User: What is the target, and where does the binder sit on it?

Reply: It is a PPPDE domain-containing protein from the fungal family Aspergillaceae, possibly one domain of a longer chain. The binder, a 75-residue minibinder, lies across a surface of strands, loops and parts of helices.

User: These are the sequences.

Target: MDTNASTLLAYDISVNVYGRGDAALGDGPSHMGIAIYELGSSTCEMYHIRNPKDTDFIYDPRPQPMEDPVLRGRCELAIFSSQQKELVTRAVSKFGGDASNIPEYGVGNCQNWVENVIMMLERGGFVGRGEGAFWHGMINKSADFMRDRCIASG

Starting binder: MRWNFSRAEQRLVRDLAPELKEAVERGEDDLEEVKEALLEVFDRESREVTDDEDARRELRALLKSALESIIRRAR

Co-folded model of the target and the binder:
Amino acid sequence: MDTNASTLLAYDISVNVYGRGDAALGDGPSHMGIAIYELGSSTCEMYHIRNPKDTDFIYDPRPQPMEDPVLRGRCELAIFSSQQKELVTRAVSKFGGDASNIPEYGVGNCQNWVENVIMMLERGGFVGRGEGAFWHGMINKSADFMRDRCIASG
Amino acid sequence: MRWNFSRAEQRLVRDLAPELKEAVERGEDDLEEVKEALLEVFDRESREVTDDEDARRELRALLKSALESIIRRAR
């Protein structure tokens, strides 16, 4: 009897940045992914690519906790209703399921893939104008640099 | 429900919803009362953020749903 109440939920989508990623301190680049989650949840749906065998990247969506010891930044892109979240999730899943979107090993990495997801979302009107350009500018920056500029996605 | 609320509009929702989660963690007695107070804060502050009445209504519905979900999970 609460069908309407259960279908109206509030979701967020963010860019999550894992690891310090500070080349000046000798780090490799931070890991980056797209998280979709209900506001207040302890878990999220993570969308990312990974290189588990030090060869080609694979698309590897998975649930993850919202808290993580190496999470250095969470930069919100948009708030959605449950119906909007379904459309966004379908768009991200279609993008990730297309292997032609996965960068060649040694040429791009997870951050390039995330930028391309954001550009796709921007083209579809799911996130605000300029988000693709902003995240292009964050590639290979430290997590601190990215976090300090997160809300500037406007 | 529109796409692409302004950054200020979205921040208001993101700032208010966690306050109820904090109230749950503190063991507040009357979570429904806290929810209603937060909605009153939203009603007041959202008028400073935008004069778009439809946007405020939609954001309020999202905030209310998030707050109700937090209460359900706390029970």
């Amino acid at each position: 009897m609460d069908t309407n109440a259960s279908t109206l939920l509030a979701y967020d989508i963010s860019v999550n940045v894992y690891g310090r990623g500070d080349a000046a301190l000798g780090d490799g680049p931070s890991h980056m992914g797209i998280a979709i989650y209900e506001l207040g949840s302890s878990t999220c749906e993570m969308y990312h690519i990974r290189n588990p065998k030090d060869t080609d990247f694979i698309y590897d969506p998975r649930p993850q906790p919202m808290e993580d010891p190496v999470l250095r930044g969470r930069c919100e892109l948009a708030i959605f209703s449950s119906q909007q979240k379904e459309l966004v999730t379908r768009a991200v899943s279609k993008f990730g399921g297309d292997a032609s979107n996965i960068p060649e090993y040694g040429v791009g990495n997870c951050q390039n893939w995330v930028e391309n997801v954001i550009m796709m979302l921007e083209r579809g009107g799911f996130v605000g104008r300029g988000e693709g350009a902003f995240w292009h500018g964050m590639i290979n920056k430290s997590a601190d640099f990215m976090r300090d500029r997160c809300i500037a996605s406007g | 429900m529109r796409w692409n609320f302004s950054r200020a509009e979205q921040r208001l929702v993101r700032d208010l919803a966690p306050e109820l989660k904090e109230a749950v963690e503190r063991g507040e007695d009357d979570l429904e009362e806290v929810k209603e107070a937060l909605l009153e804060v939203f009603d007041r502050e959202s008028r400073e953020v935008t004069d778009d009445e439809d946007a405020r209504r939609e954001l309020r519905a999202l905030l209310k749903s998030a707050l109700e979900s937090i209460i359900r999970r706390a029970r």

How do they meet?

Reply: The binder's N-terminal loop lies by target Q84 and F126, its first helix crosses target I79, and its third helix runs past target L8, A10 and E38. All structures and binding outcomes here are computed, not measured.

User: Taking the best design so far as the parent each time, what does N4I+R7K do to the binder?

Reply: It is expected to enhance affinity, and becomes the parent. In the loop, I4 trades asparagine's hydrogen bonds to the target backbone for packing against target V127 and G128. In the first helix, K7 keeps the salt bridge to target E131 and hydrogen-bonds to the backbone of E76 instead of S153. Either substitution could be responsible.

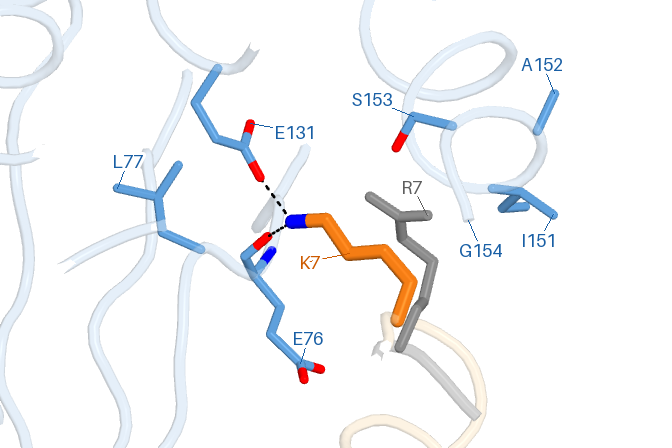
R7K near target E76, E131 and S153, with the old side chain gray, the new one orange and target residues blue. Throughout, dashed lines are the polar contacts of just the one model drawn; only those that persist from model to model count as bonds in the text.

User: What about R2I+D15E?

Reply: This variant is predicted to bind far more weakly, with no reliable pose. In the parent, binder R2 hydrogen-bonds to target Q84 through its backbone, and binder D15 has no consistent contact, so the contacts leave the loss unexplained.

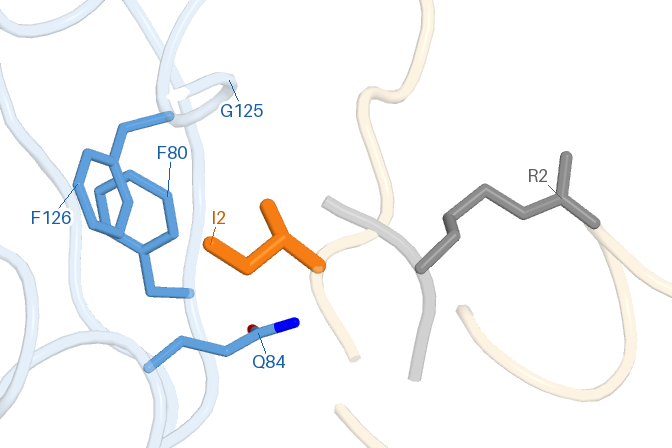
R2I with target F80, Q84 and F126.

User: And A17V+S65A?

Reply: The pair is predicted to be advantageous and is carried forward. V17, in the first helix, meets target L39 as alanine did, but with more nonpolar surface. A65, in the third, rests against target L9 as well as L8. Both plausibly suit these leucines.

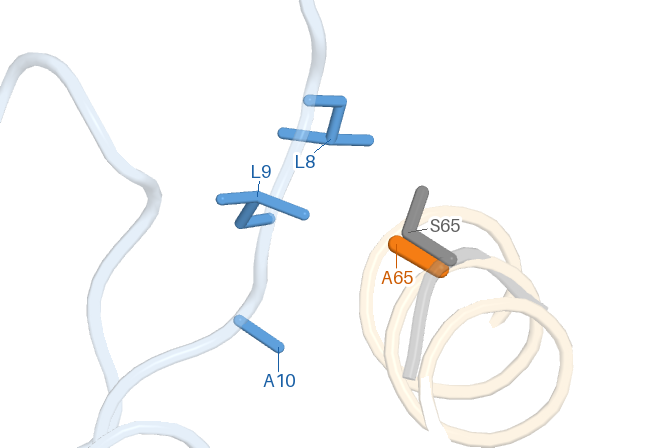
S65A beside target L8, L9 and A10.

User: How does R2I+A8P fare?

Reply: It is expected to reduce affinity sharply. The pose shifts, taking binder I2 and W3 over to target R72, while the loop's hydrogen bonds to target Q84 disappear. Binder position 8 has no steady contact either way, though proline could distort the start of the first helix.

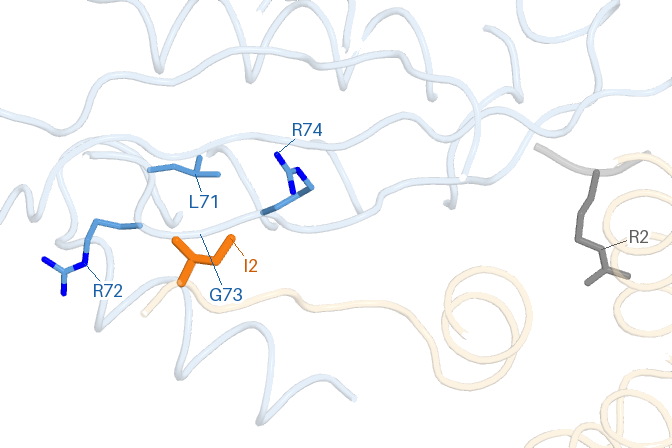
R2I near target L71 and R72, with the old binder laid onto the new pose.

User: What happens with K7T+S69P?

Reply: The prediction is much weaker binding, and no dependable pose emerges. Threonine cannot replace binder K7's salt bridge to target E131. Proline removes the hydroxyl that binder S69 offers target E38, and may also kink the third helix.

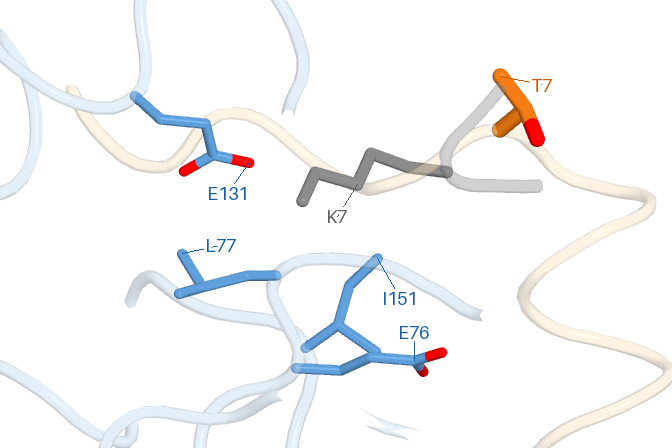
K7T near target E76 and E131, with the variant laid onto the parent's pose.

User: What about W3Y+I70V?

Reply: This is predicted to be highly damaging. Binder W3 covers a largely hydrophobic patch formed by target F80, Q84, L87, V88 and F126, whereas Y3 only grazes Q84, perhaps because its ring is smaller and more polar. In the third helix, V70 loses isoleucine's contact with target G40.

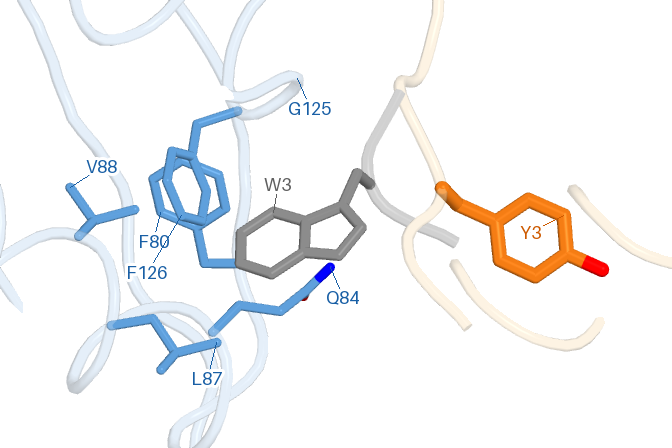
W3Y with target F80, Q84, L87, V88 and F126.

User: And S69E+R72M?

Reply: A large drop in affinity is expected. E69 touches target L9, but replaces a hydrogen bond to target E38 with a nearby negative charge, which probably repels it. Binder R72 only brushed target L9, and methionine there makes no lasting contact.

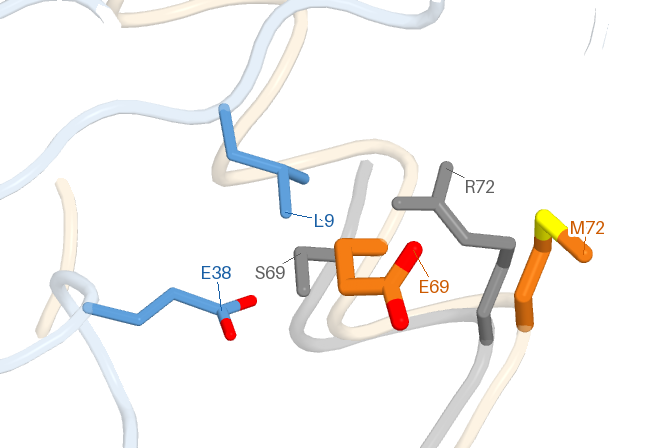
S69E and R72M beside target L9 and E38.

User: What does W3Y+L62F do?

Reply: It is predicted to bind much more weakly. In the third helix, F62 keeps leucine's contacts with target A10, I79 and S81 and adds F80. However, the pose shifts, Y3 finds no stable partner, and binder I4 leaves target V127. The loss of tryptophan may again matter, though the bulkier F62 could contribute.

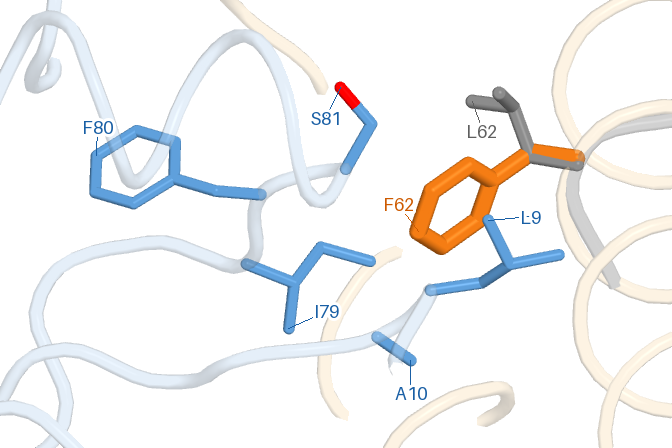
L62F near target A10, I79, F80 and S81, with the old binder laid onto the new pose.

User: How about R2I+W3K?

Reply: This variant is expected to reduce affinity. K3 hardly reaches target Q84, and its charge is a poor match for the hydrophobic patch. I2 now packs against target F80, Q84 and F126, which may partly compensate, but binder M1 loses its hold on Q84.

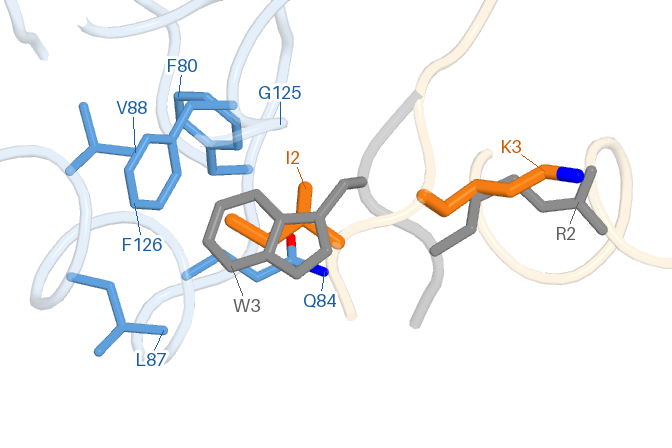
W3K and R2I with target F80, Q84, L87 and F126.

User: And L59R+L62Q?

Reply: These are predicted to be severely damaging, leaving no credible pose. Binder L59 only skims target I79, while L62 sits against target A10, I79 and S81. Polar replacements probably suit this mostly nonpolar surface badly, and might also unsettle the binder's fold.

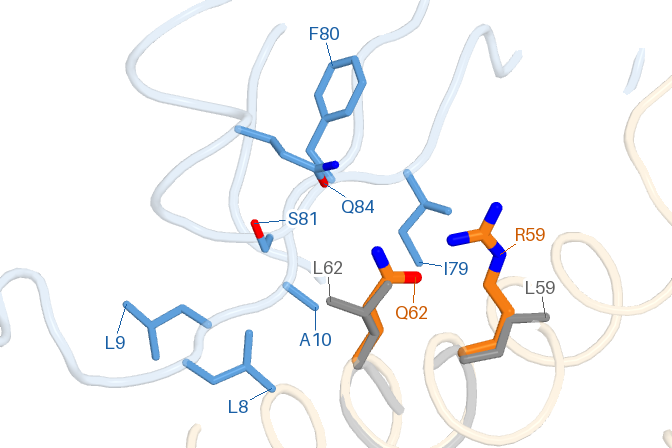
L62Q and L59R near target A10, I79 and S81, with the variant laid onto the parent's pose.

User: What is the outlook for V13N+A65V?

Reply: Far weaker binding is predicted, and the pose cannot be trusted. Asparagine puts a polar amide where binder V13, in the first helix, meets target I79. The branched V65 may crowd target L8 and L9, where alanine fits. Their effects cannot be separated.

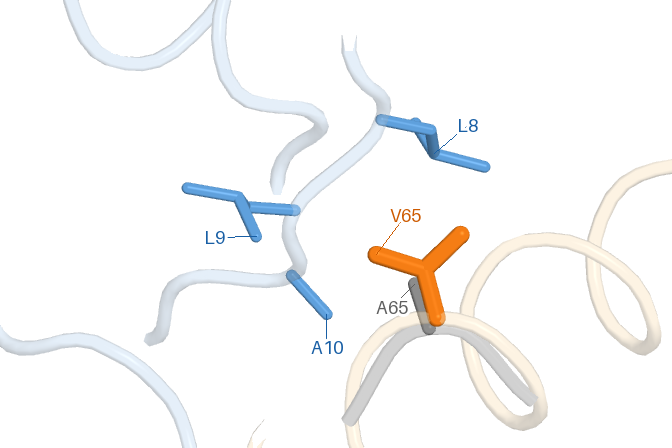
A65V beside target L8, L9 and A10, with the variant laid onto the parent's pose.

User: What about R2I+F5Y?

Reply: Affinity is expected to fall. I2 has no consistent contact, and Y5 only brushes target I79 and Q84, whereas F5 packed against I79. Binder M1 also leaves target Q84 and W3 leaves target F80, suggesting that the loop loosens as a unit.

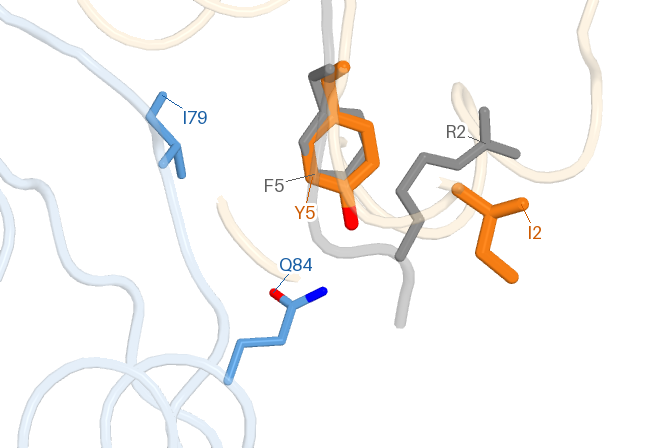
R2I and F5Y near target I79 and Q84, with the old binder laid onto the new pose.

User: And M1F+A61L?

Reply: The pair is predicted to be tolerated, with essentially no change, so the parent stays. F1 packs against target L8 and S81 and retains the hydrogen bond to Q84, which uses the binder's backbone and so needs no particular side chain. L61, like alanine, scarcely meets target L8.

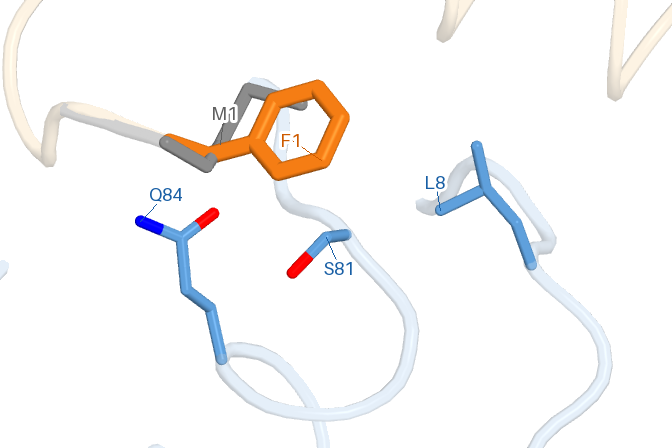
M1F with target L8, S81 and Q84.

User: How does I4P+K7P do?

Reply: It is predicted to bind more weakly. P4 keeps contact with target V127 but not G128, and P7 forfeits the bonds to target E131 and E76. Binder M1 and R2 also lose their hydrogen bonds to target Q84, possibly because the prolines reshape the loop.

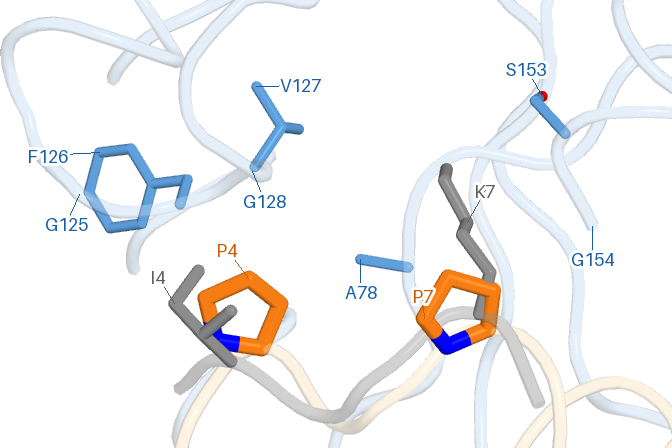
I4P and K7P near target V127, G128 and G154.

User: What about A66Y+S69L?

Reply: This is expected to reduce affinity greatly, and no convincing pose is found. Binder A66 lies against target L39, where tyrosine may be too large. Leucine cannot make serine's hydrogen bond to target E38.

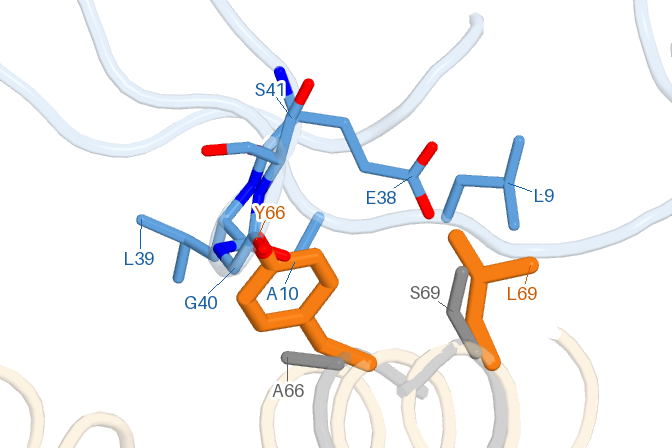
A66Y and S69L near target E38 and L39, with the variant laid onto the parent's pose.

User: And A65S+S69F?

Reply: The variant is predicted to be very damaging. S65 hydrogen-bonds to the backbone of target L8 in place of alanine's packing. F69 lies against target E38, G40 and S41, but serine's hydrogen bond is gone, as are binder R73's salt bridge to E38 and binder K21's bond to G40. The ring may be disrupting this polar network.

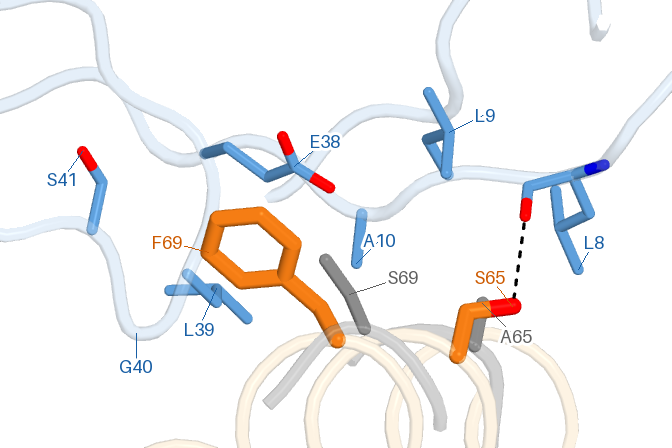
A65S and S69F with target L8, E38, G40 and S41.

User: What does R2N+Q10N do?

Reply: It is predicted to bind considerably more weakly. N2 loses the backbone bond to target Q84, and binder M1 and W3 lose Q84 and F80 respectively. In the first helix, the shorter N10 touches target E76 and I79 instead of A78 and I79. Every variant that replaces R2 fares worse, although none changes it alone.

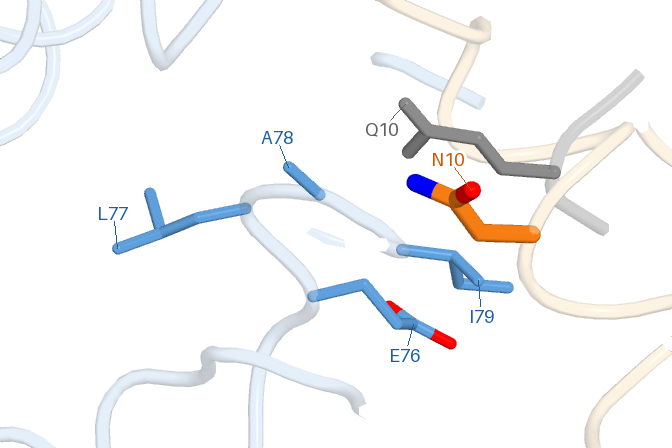
Q10N beside target E76, A78 and I79.

User: How about E9L+E32D?

Reply: This is expected to enhance affinity, and becomes the parent. Neither position, in the first and second helices respectively, steadily touches the target, so any effect is probably indirect. Binder Q10 gains a hydrogen bond to the backbone of target I79, and binder R14 a salt bridge to target D12, while a few other contacts lapse. Both bonds also appear in variants that fare worse, so they do not fully explain the gain.

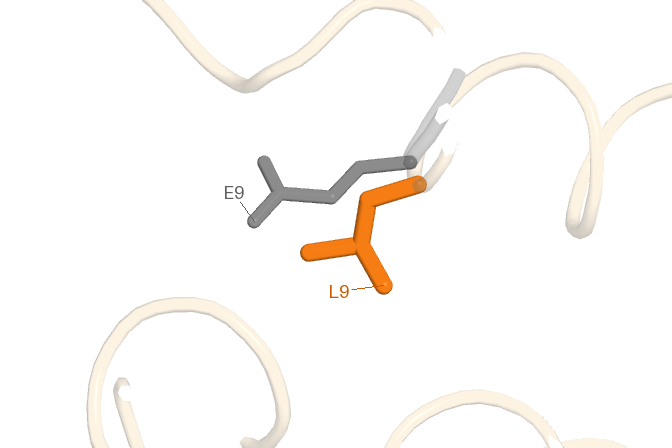
E9L, with no target residue close enough to be drawn.

User: And L59M+L62A?

Reply: A steep loss of affinity is predicted, with no reliable pose. In this parent, binder L62 packs against target L8, A10, F80 and S81, and alanine is probably too small to fill that space. Methionine replaces a leucine that only skims target I79.

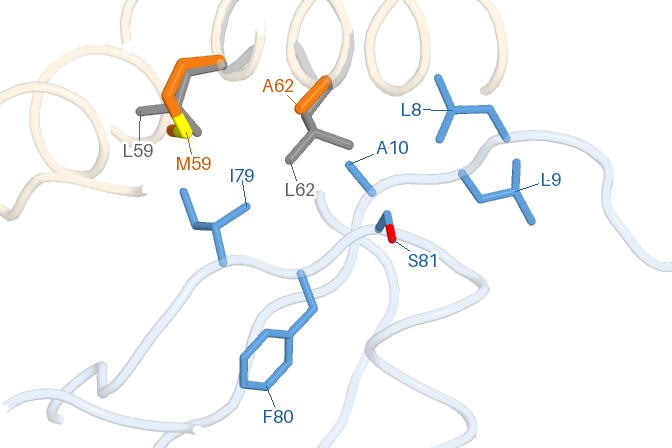
L62A and L59M near target L8, A10, F80 and S81, with the variant laid onto the parent's pose.

User: Which design comes out best overall?

Reply: The one carrying N4I+R7K+E9L+A17V+E32D+S65A. It is predicted to bind far more tightly than the starting binder, with a confidently modelled interface.

Final binder: MRWIFSKALQRLVRDLVPELKEAVERGEDDLDEVKEALLEVFDRESREVTDDEDARRELRALLKAALESIIRRAR

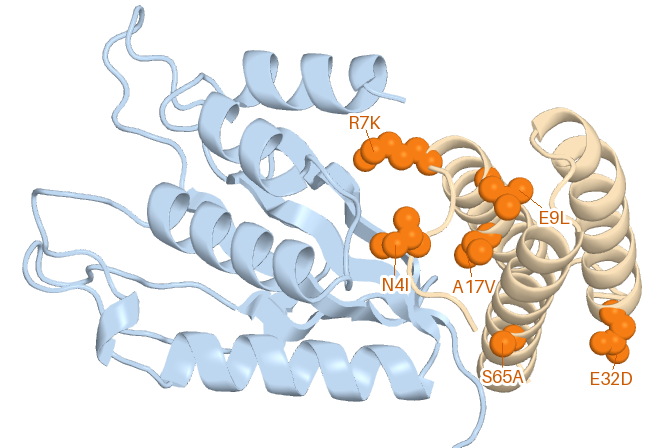
The final complex, with the target pale blue, the binder pale orange and side chains that differ from the start as orange spheres.

User: So what does this target want from a binder?

Reply: Substitutions come in pairs, so single-position preferences are inferences. In the binder's loop, the predictions favor W3 on the hydrophobic patch around target F80, L87 and F126, I4 against target V127, and a backbone placed to hydrogen-bond with target Q84. They favor keeping R2, while position 1 accepts phenylalanine.

In the first helix, they favor a positive side chain at 7 for target E131, Q10 and V13 against target I79, R14 near target D12, and valine at 17 against target L39. In the third, they favor leucine at 62 by target A10 and S81, alanines at 65 and 66 against target L8, L9 and L39, and S69 and R73 as polar partners for target E38.

They disfavor prolines in the loop or contacting helices, tyrosine or lysine at 3, polar, tiny or aromatic replacements at 62, extra bulk at 65 and 66, and acidic or large hydrophobic side chains at 69.